Q: The target is a bacterial aspartokinase, with this sequence: MRYKVKLRVLSSFEELTDEAGTLVCDEEDIMESNAVAGVAYSRDEAKMTLTSVADRPGIAAAIFGPLAEAGVNVDMIVQNISEEGRTDMTFSCPNDQVLRAERAMAEAKARGDISFDDLVTDQGVAKVSVVGIGMRSHAGVAAQMFKALAAENVNIKVITTSEIKISVLIDRKYMELAVQALHDAFGLEKTAA

The starting minibinder has this sequence: GPPEVEEVERSVEINGRRYRLTFFLMRDGELLFNLIKPPEMTEEEFYEFRQAAREIAEEWRRQ

Here is the predicted structure of the unmutated complex.
């Protein structure tokens, strides 16, 4: 006779996010809930890319440590694939923190702590997230999210996933369309403005 | 319509521990993955993980 316990939820240390911990639920809630609870958005975001970063152990800390010290609210941290031992590293932050981020990266480069070609900034993006509790199969939710956005011809520039949310960066001009499409796709009641 | 973004999931073993590798095939053909270090992973292990991710993604791309 097999007894199921929620140890998987308590021991999910293989992938952690900046968000606080794993929500502990009883087994019944987990089996019934893979549902999106809401859609969040942030209109005034920037996408910042360090191009051709010389990769090494500790490079992420060398980049994001100084950003945190400068008070930059870094999110959506991704790396693209490169065959040359140099890679592009991308993050998002609020638009009003771009100048601080630029200064912190220039100073880190001047100190010799990091090596990169350029810091490229796109201030015309918005962050849209689907948020849930007990999103155990984020792959299924992610596929639904991507399908809904593709159906509206909304191009996704960056994706990040965690146990509690899936976030994308999109062109700001499509933010309202994307939010509506995701509300419809996940069956969420839209609050009247 | 435009091609859908594809999520690809693999497993990577570093020093006897298994880690989930998730990467995304973007519409333009780029492969992206999260750059968030698990707290228990050392910086050297995280570098290994990212190199393994690159190798797996490049093998996948060649298909």
């Amino acid at each position: 006779m097999r007894y199921k316990v929620k140890l998987r939820v308590l021991s999910s240390f293989e992938e952690l996010t900046d968000e606080a911990g794993t929500l502990v639920c009883d087994e019944e809630d987990i089996m019934e809930s893979n549902a999106v609870a809401g859609v969040a958005y942030s209109r005034d975001e920037a996408k910042m890319t360090l191009t051709s970063v010389a990769d090494r152990p500790g490079i992420a800390a060398a980049i994001f440590g100084p950003l945190a010290e400068a008070g930059v609210n870094v999110d959506m941290i991704v790396q693209n694939i490169s065959e040359e031992g140099r890679t592009d590293m991308t993050f998002s932050c609020p638009n009003d923190q771009v100048l601080r981020a630029e200064r912190a990266m220039a100073e880190a480069k001047a100190r010799g702590d990091i090596s990169f070609d350029d810091l490229v900034t796109d201030q015309g993006v918005a962050k849209v997230s689907v948020v849930g509790i007990g999103m155990r199969s984020h792959a299924g939710v992610a596929a639904q999210m991507f399908k809904a956005l593709a159906a509206e011809n909304v191009n996704i520039k960056v994706i990040t996933t965690s146990e509690i949310k899936i976030s994308v960066l999109i062109d700001r001009k499509y933010m309202e369309l994307a939010v509506q499409a995701l509300h419809d796709a996940f069956g969420l009641e839209k609050t009247a403005a | 319509g435009p091609p859908e973004v594809e999520e690809v999931e693999r497993s990577v073993e570093i020093n006897g521990r298994r880690y989930r590798l998730t990467f995304f095939l973007m519409r333009d053909g780029e492969l992206l993955f999260n750059l968030i270090k698990p707290p228990e992973m050392t910086e050297e292990e995280f570098y290994e993980f990212r190199q393994a991710a690159r190798e797996i993604a490049e093998e996948w791309r060649r298909q």

A: All structures and effects described here are computed predictions, not measurements.

Q: If we swap in R54Y, does the binder hold the target any differently?

A: Not really; predicted binding is about the same, so the starting design remains the reference. In the binder's helix, R54 rests against target I81. Tyrosine keeps that contact, reaches target T87 and hydrogen-bonds to D55 and Q79. However, binder Q51 and R50 lose their hydrogen bonds to those same two residues, so gains and losses may cancel.

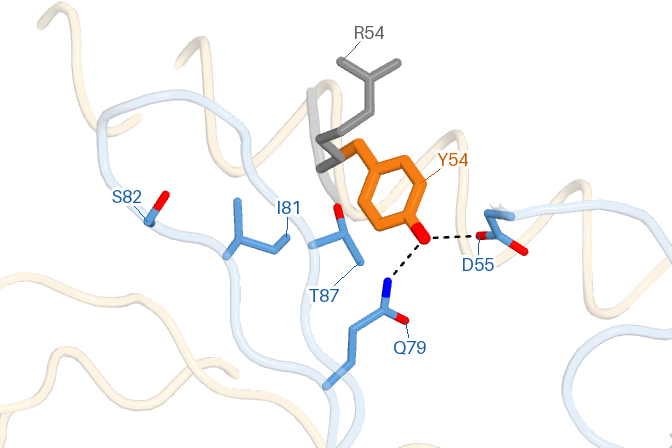
R54Y, with the old side chain gray, the new one orange, and target D55, Q79, I81, S82 and T87 blue. Each close-up shows one of several predicted models, with close polar atoms joined by dashes; only those that persist from model to model count as bonds in the text.

Q: True or false: with P39L, the binder no longer binds as well as the reference.

A: True, it is predicted to bind less well. Binder P39 lies in a loop with no steady target contact, yet the leucine variant cannot be placed reliably on the target. Contacts don't explain this; perhaps proline's rigidity helps shape the loop.

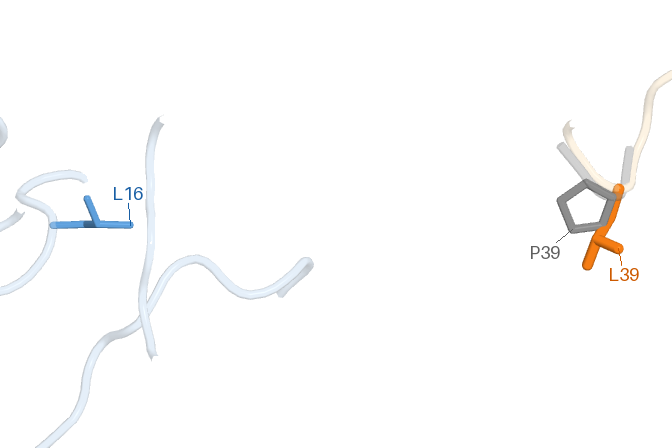
P39L, shown with target L16.

Q: Would E4Y help or hurt the interaction?

A: It is predicted to help, and this variant becomes the reference. Binder E4, in a loop near the start of the chain, only grazes target A150. Tyrosine lies against F146 and K147 on a target helix. Its ring probably suits the phenylalanine and the lysine's hydrocarbon stem better than a carboxylate does.

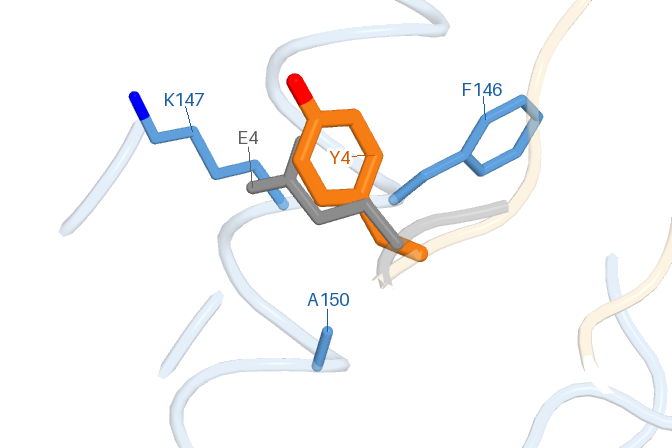
E4Y, shown with target F146, K147 and A150.

Q: How does R50Q compare with the reference?

A: It probably underperforms by a wide margin. From the binder's helix, R50 forms a salt bridge with target D55 and a hydrogen bond to the backbone of target R56. Glutamine is shorter and neutral, so it cannot supply that salt bridge, and no dependable bound arrangement emerges.

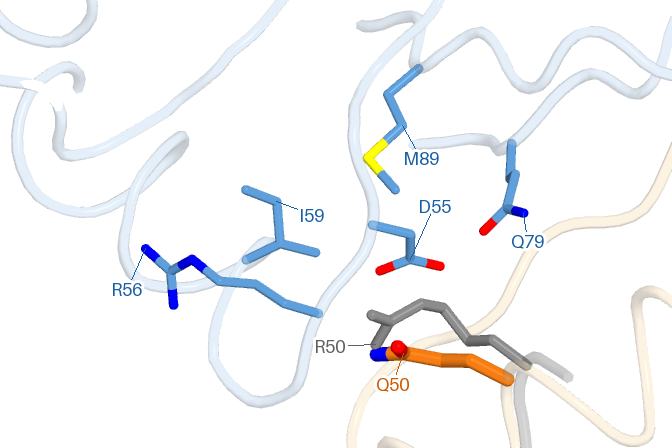
R50Q laid onto the earlier design's pose, with target D55, R56 and Q79.

Q: Does swapping in R50K change the binder's hold?

A: Yes, the predicted hold is far weaker, and the binder's placement is again uncertain. Lysine keeps the positive charge, so charge alone seems insufficient. Arginine's longer reach and flat guanidinium group, with several hydrogen-bond donors, may let it engage target D55 and the R56 backbone together.

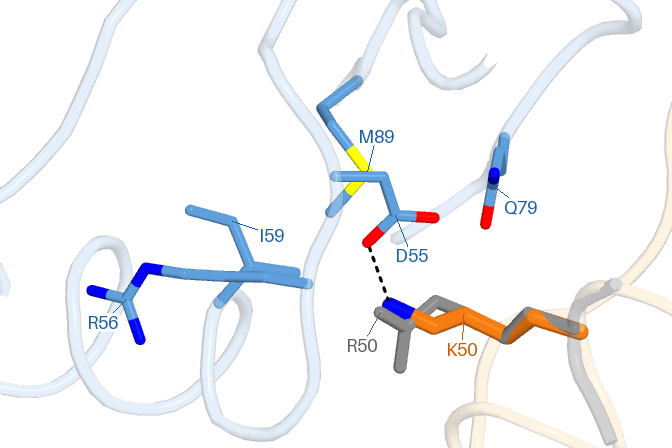
R50K, shown with target D55, R56 and Q79.

Q: True or false: L31G leaves the binder weaker than the reference.

A: True, and the expected loss is large. Binder L31 sits in the third strand, pairing backbone to backbone with target I81. Glycine could make that bond in principle, but this variant has no trustworthy position on the target. Removing the side chain and adding flexibility may unsettle the strand.

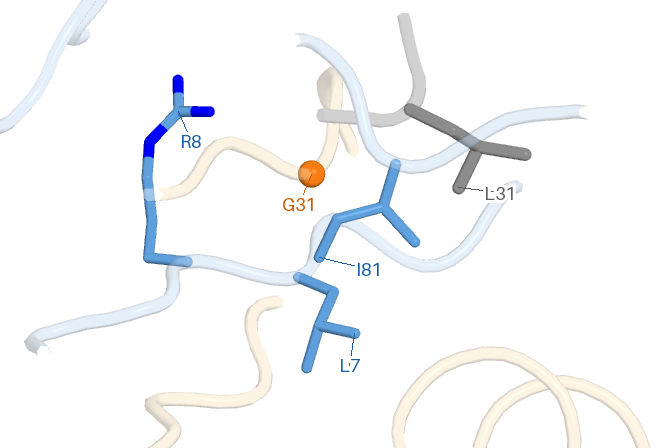
L31G, shown with target L7, R8 and I81.

Q: Would L31V help or hurt?

A: Hurt, according to the prediction. Valine retains the backbone hydrogen bond with target I81 and even adds packing against it, so the contacts don't explain the decline. Valine generally suits strands, but leucine's longer shape may fit this spot better.

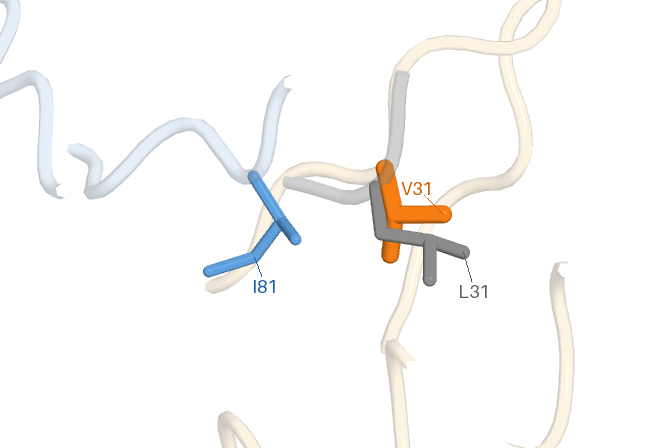
L31V, shown with target I81.

Q: Evaluate Y4M+F24L against the reference.

A: It probably falls far short. In the reference, binder Y4 contacts target F146 and K147, while F24, in the binder's second strand, meets target F146 and I159. With both rings gone, there is no reliable model of the complex. The patch may prefer broad aromatic surfaces, though the loss cannot be assigned to either replacement alone.

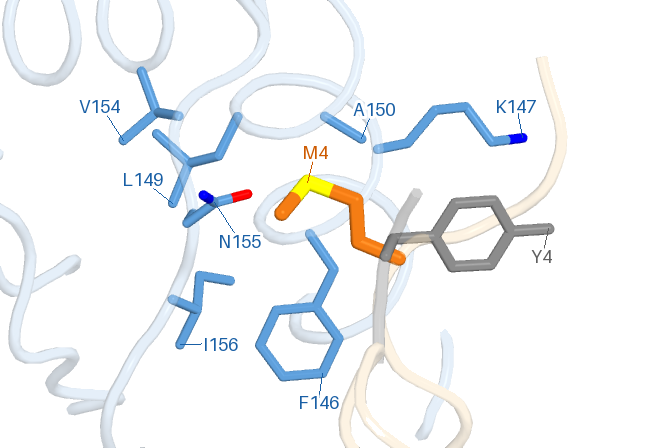
Y4M, shown with target F146, K147, A150 and I156.

Q: With F33Y+Q51K swapped in, does the binder hold on any differently?

A: Yes, it is predicted to lose much of its hold. In the binder's third strand, F33 pairs with the backbone of target Q79 and lies against Q79 and I81. Tyrosine keeps all this and adds a hydrogen bond to Q79. In the helix, lysine loses binder Q51's hydrogen bond to target D55 and finds no steady partner, despite its complementary charge. Binder R61 also loses its bond to the target I81 backbone. Either replacement, or both, could be responsible.

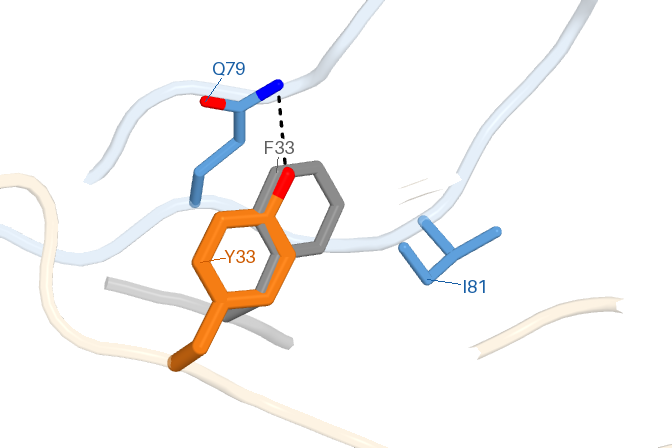
F33Y, shown with target Q79 and I81.

Q: True or false: with E58Y, binding falls below that of the reference.

A: True, modelled binding is weaker. E58, in the binder's helix, just brushes target I81 and G85, whereas tyrosine settles against G85. That closer contact brings no benefit, and the contacts offer no clear reason for the loss.

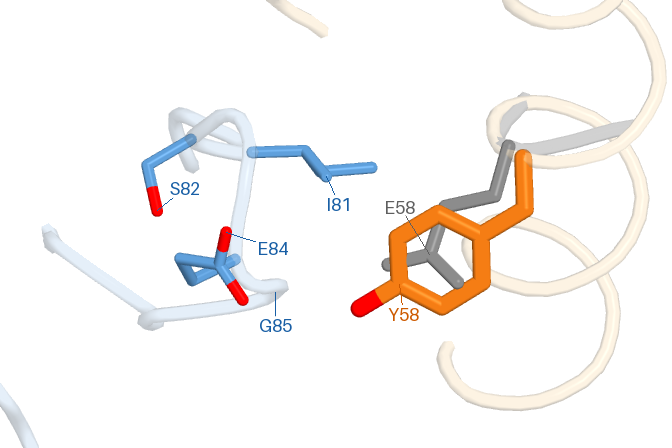
E58Y, shown with target I81, S82, E84 and G85.

Q: Is Y47V a help or a hindrance?

A: A large predicted hindrance. Y47 extends from the binder's helix across the target loop of D55, R56 and P57. With valine, the binder finds no convincing placement. A short, branched side chain probably cannot cover that loop, and valine also tends to suit helices poorly.

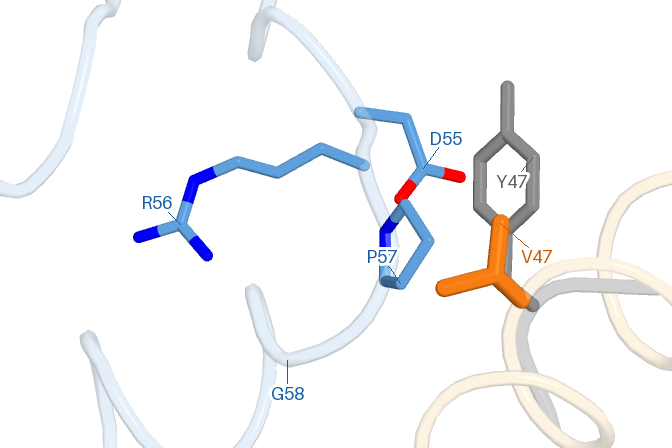
Y47V laid onto the earlier design's pose, with target D55, R56, P57 and G58.

Q: How does E30Q+R50T fare against the reference?

A: It probably does far worse, and how it sits on the target is unclear. Binder E30, in the third strand, hydrogen-bonds to target N80 and touches S82, but lies near the negatively charged D88. Glutamine might ease that repulsion, while threonine removes binder R50's salt bridge to target D55. The other R50 variants make R50T the likelier cause, but the effect of E30Q alone is unknown.

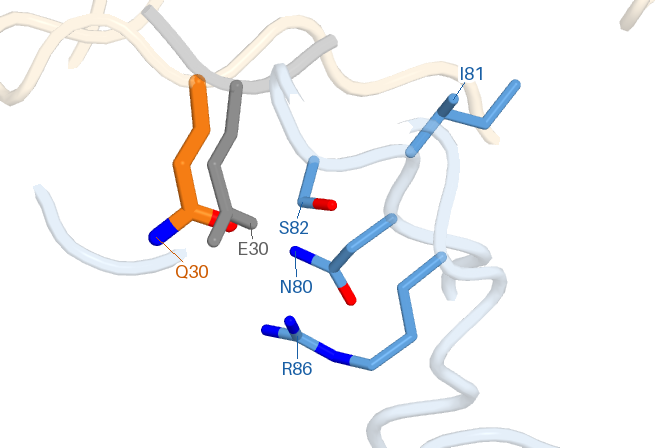
E30Q laid onto the earlier design's pose, with target N80, I81, S82 and R86.

Q: If we swap in F24P+Y47F, does the hold change?

A: Yes, it is computed to weaken greatly, leaving no well-defined complex. Proline removes the binder ring that meets target F146 and I159 and, lacking a backbone NH, may disrupt the second strand. Phenylalanine keeps the ring that covers target D55, R56 and P57 in the reference but drops its hydroxyl. Proline looks more disruptive, though this pair cannot separate their effects.

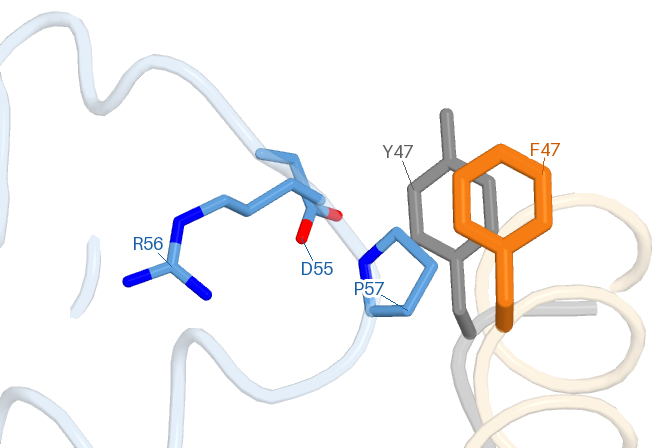
Y47F laid onto the earlier design's pose, with target D55, R56 and P57.

Q: True or false: with V5P, the binder no longer matches the reference's hold.

A: False; it is predicted to bind better and becomes the reference, with E4Y retained. In this binder loop, proline touches the same target residues as valine: F146, I156 and I159. Elsewhere, binder Y4, F24 and I36 gain contacts with target A150, T161 and I77, respectively, although binder R61 loses its bond to the target I81 backbone. Proline may stiffen the loop in a shape that fits the hydrophobic patch.

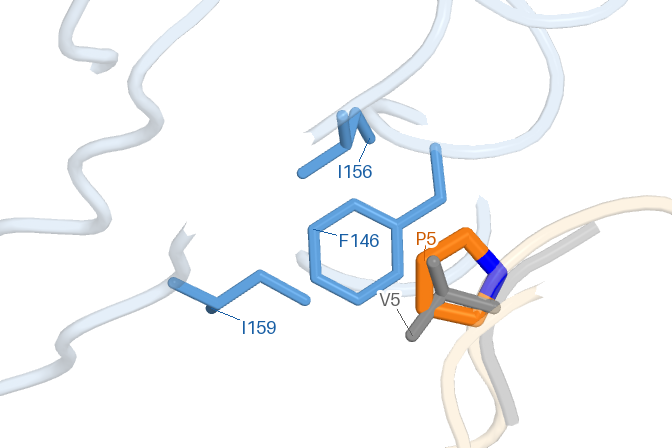
V5P, shown with target F146, I156 and I159.

Q: Would E44Y help or hurt?

A: Neither, really, in the prediction, so the reference stands. E44, in the binder's helix, makes only glancing contact with target P57. Tyrosine packs against that proline, but binder E43 loses its hydrogen bond to the target G58 backbone, possibly offsetting the gain.

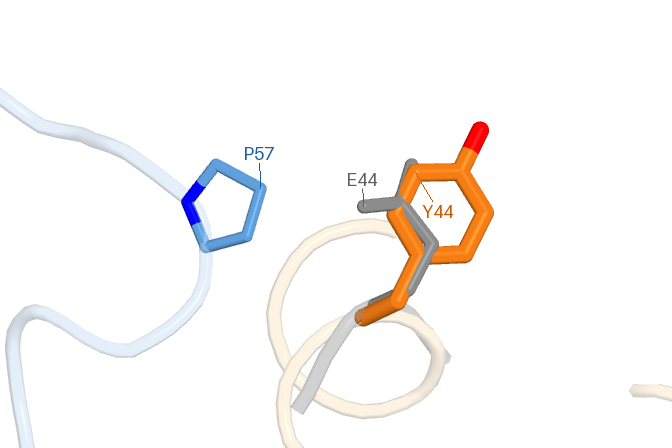
E44Y, shown with target P57.

Q: Evaluate how E43R affects the binder.

A: It probably underperforms the reference. At this binder helix position, both residues touch target G58, but only glutamate hydrogen-bonds to its backbone. A carboxylate can accept a bond from a backbone NH, which arginine's side chain cannot. Binder N34 also loses contact with target T160, and new bonds from binder R50 and R61 to target Q79 and I81 apparently don't compensate.

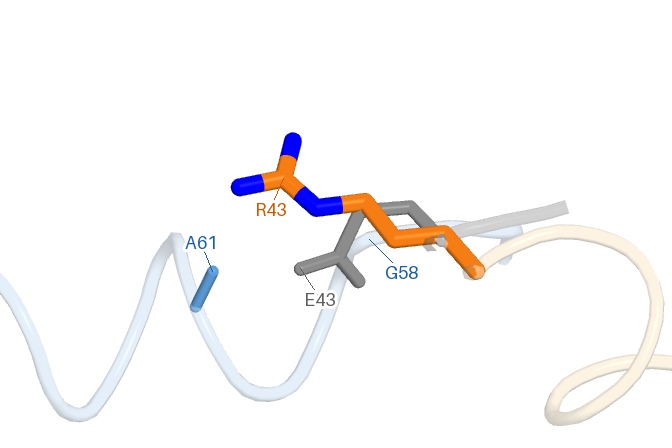
E43R, shown with target G58 and A61.

Q: Does the binder hold on any differently with L31S?

A: Yes, its expected hold is much weaker. Serine keeps both the backbone bond and the packing that leucine has with target I81 in the current reference, but the whole binder shifts. Despite some new contacts, binder P5 loses target I156, and binder M26 loses target I156 and I159. Together with the glycine and valine results, this suggests that leucine's size and shape help seat the binder.

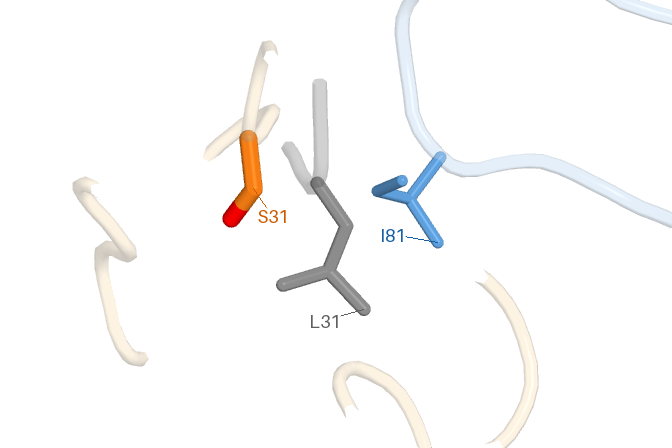
L31S, shown with target I81.

Q: True or false: L32S+N34Q binds less well than the reference.

A: False; predicted binding improves, and both replacements are kept. In the binder's third strand, L32 merely rests against target N80, whereas serine hydrogen-bonds to that polar residue. Binder Q34, like the shorter asparagine, touches target T160 and bonds to the T161 backbone. Binder I36 loses contact with target I77. The new hydrogen bond is a plausible reason for the gain, but neither replacement appears alone.

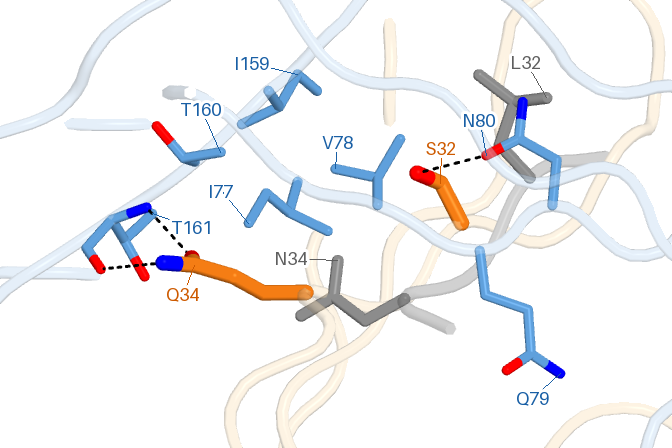
L32S+N34Q, shown with target N80, T160 and T161.

Q: Which design is best overall?

A: The one carrying E4Y+V5P+L32S+N34Q, which is predicted to bind far better than the start and has a confidently modelled interface. Its sequence is: GPPYPEEVERSVEINGRRYRLTFFLMRDGELSFQLIKPPEMTEEEFYEFRQAAREIAEEWRRQ

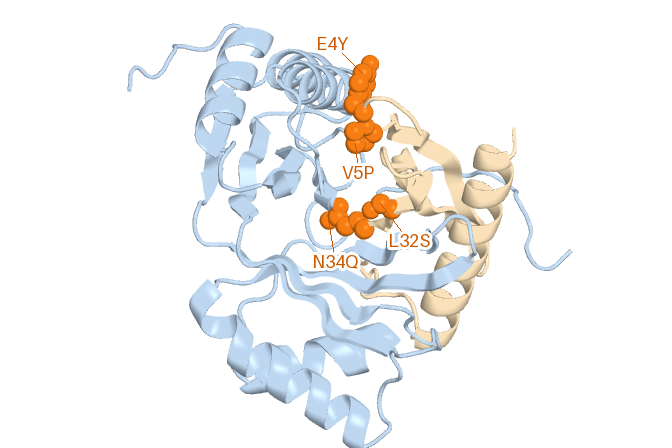
The final complex, with the target pale blue, the binder pale orange and the side chains that differ from the start as orange spheres.

Q: What does this target want from a binder?

A: The predictions favor backbone pairing of binder L31, F33 and L35 with target I81, Q79 and I77. Along that stretch, they prefer leucine at binder position 31 to glycine, valine or serine, and favor the polar pair S32 and Q34 facing target N80, T160 and T161.

On the hydrophobic patch of target F146, I156 and I159, they favor an aromatic Y4 and a rigid P5 from the binder, alongside its nonpolar F24 and M26. At the target loop from D55 to G58, they favor binder R50 for the salt bridge, Y47 for broad packing and E43 for a hydrogen bond to the backbone.

They argue against replacing binder R50, even with lysine, shrinking Y47, reversing the charge of E43 or exchanging the loop proline P39 for leucine. Extra tyrosines at binder positions 44, 54 and 58 add contact but bring no predicted gain, and the one at 58 does harm.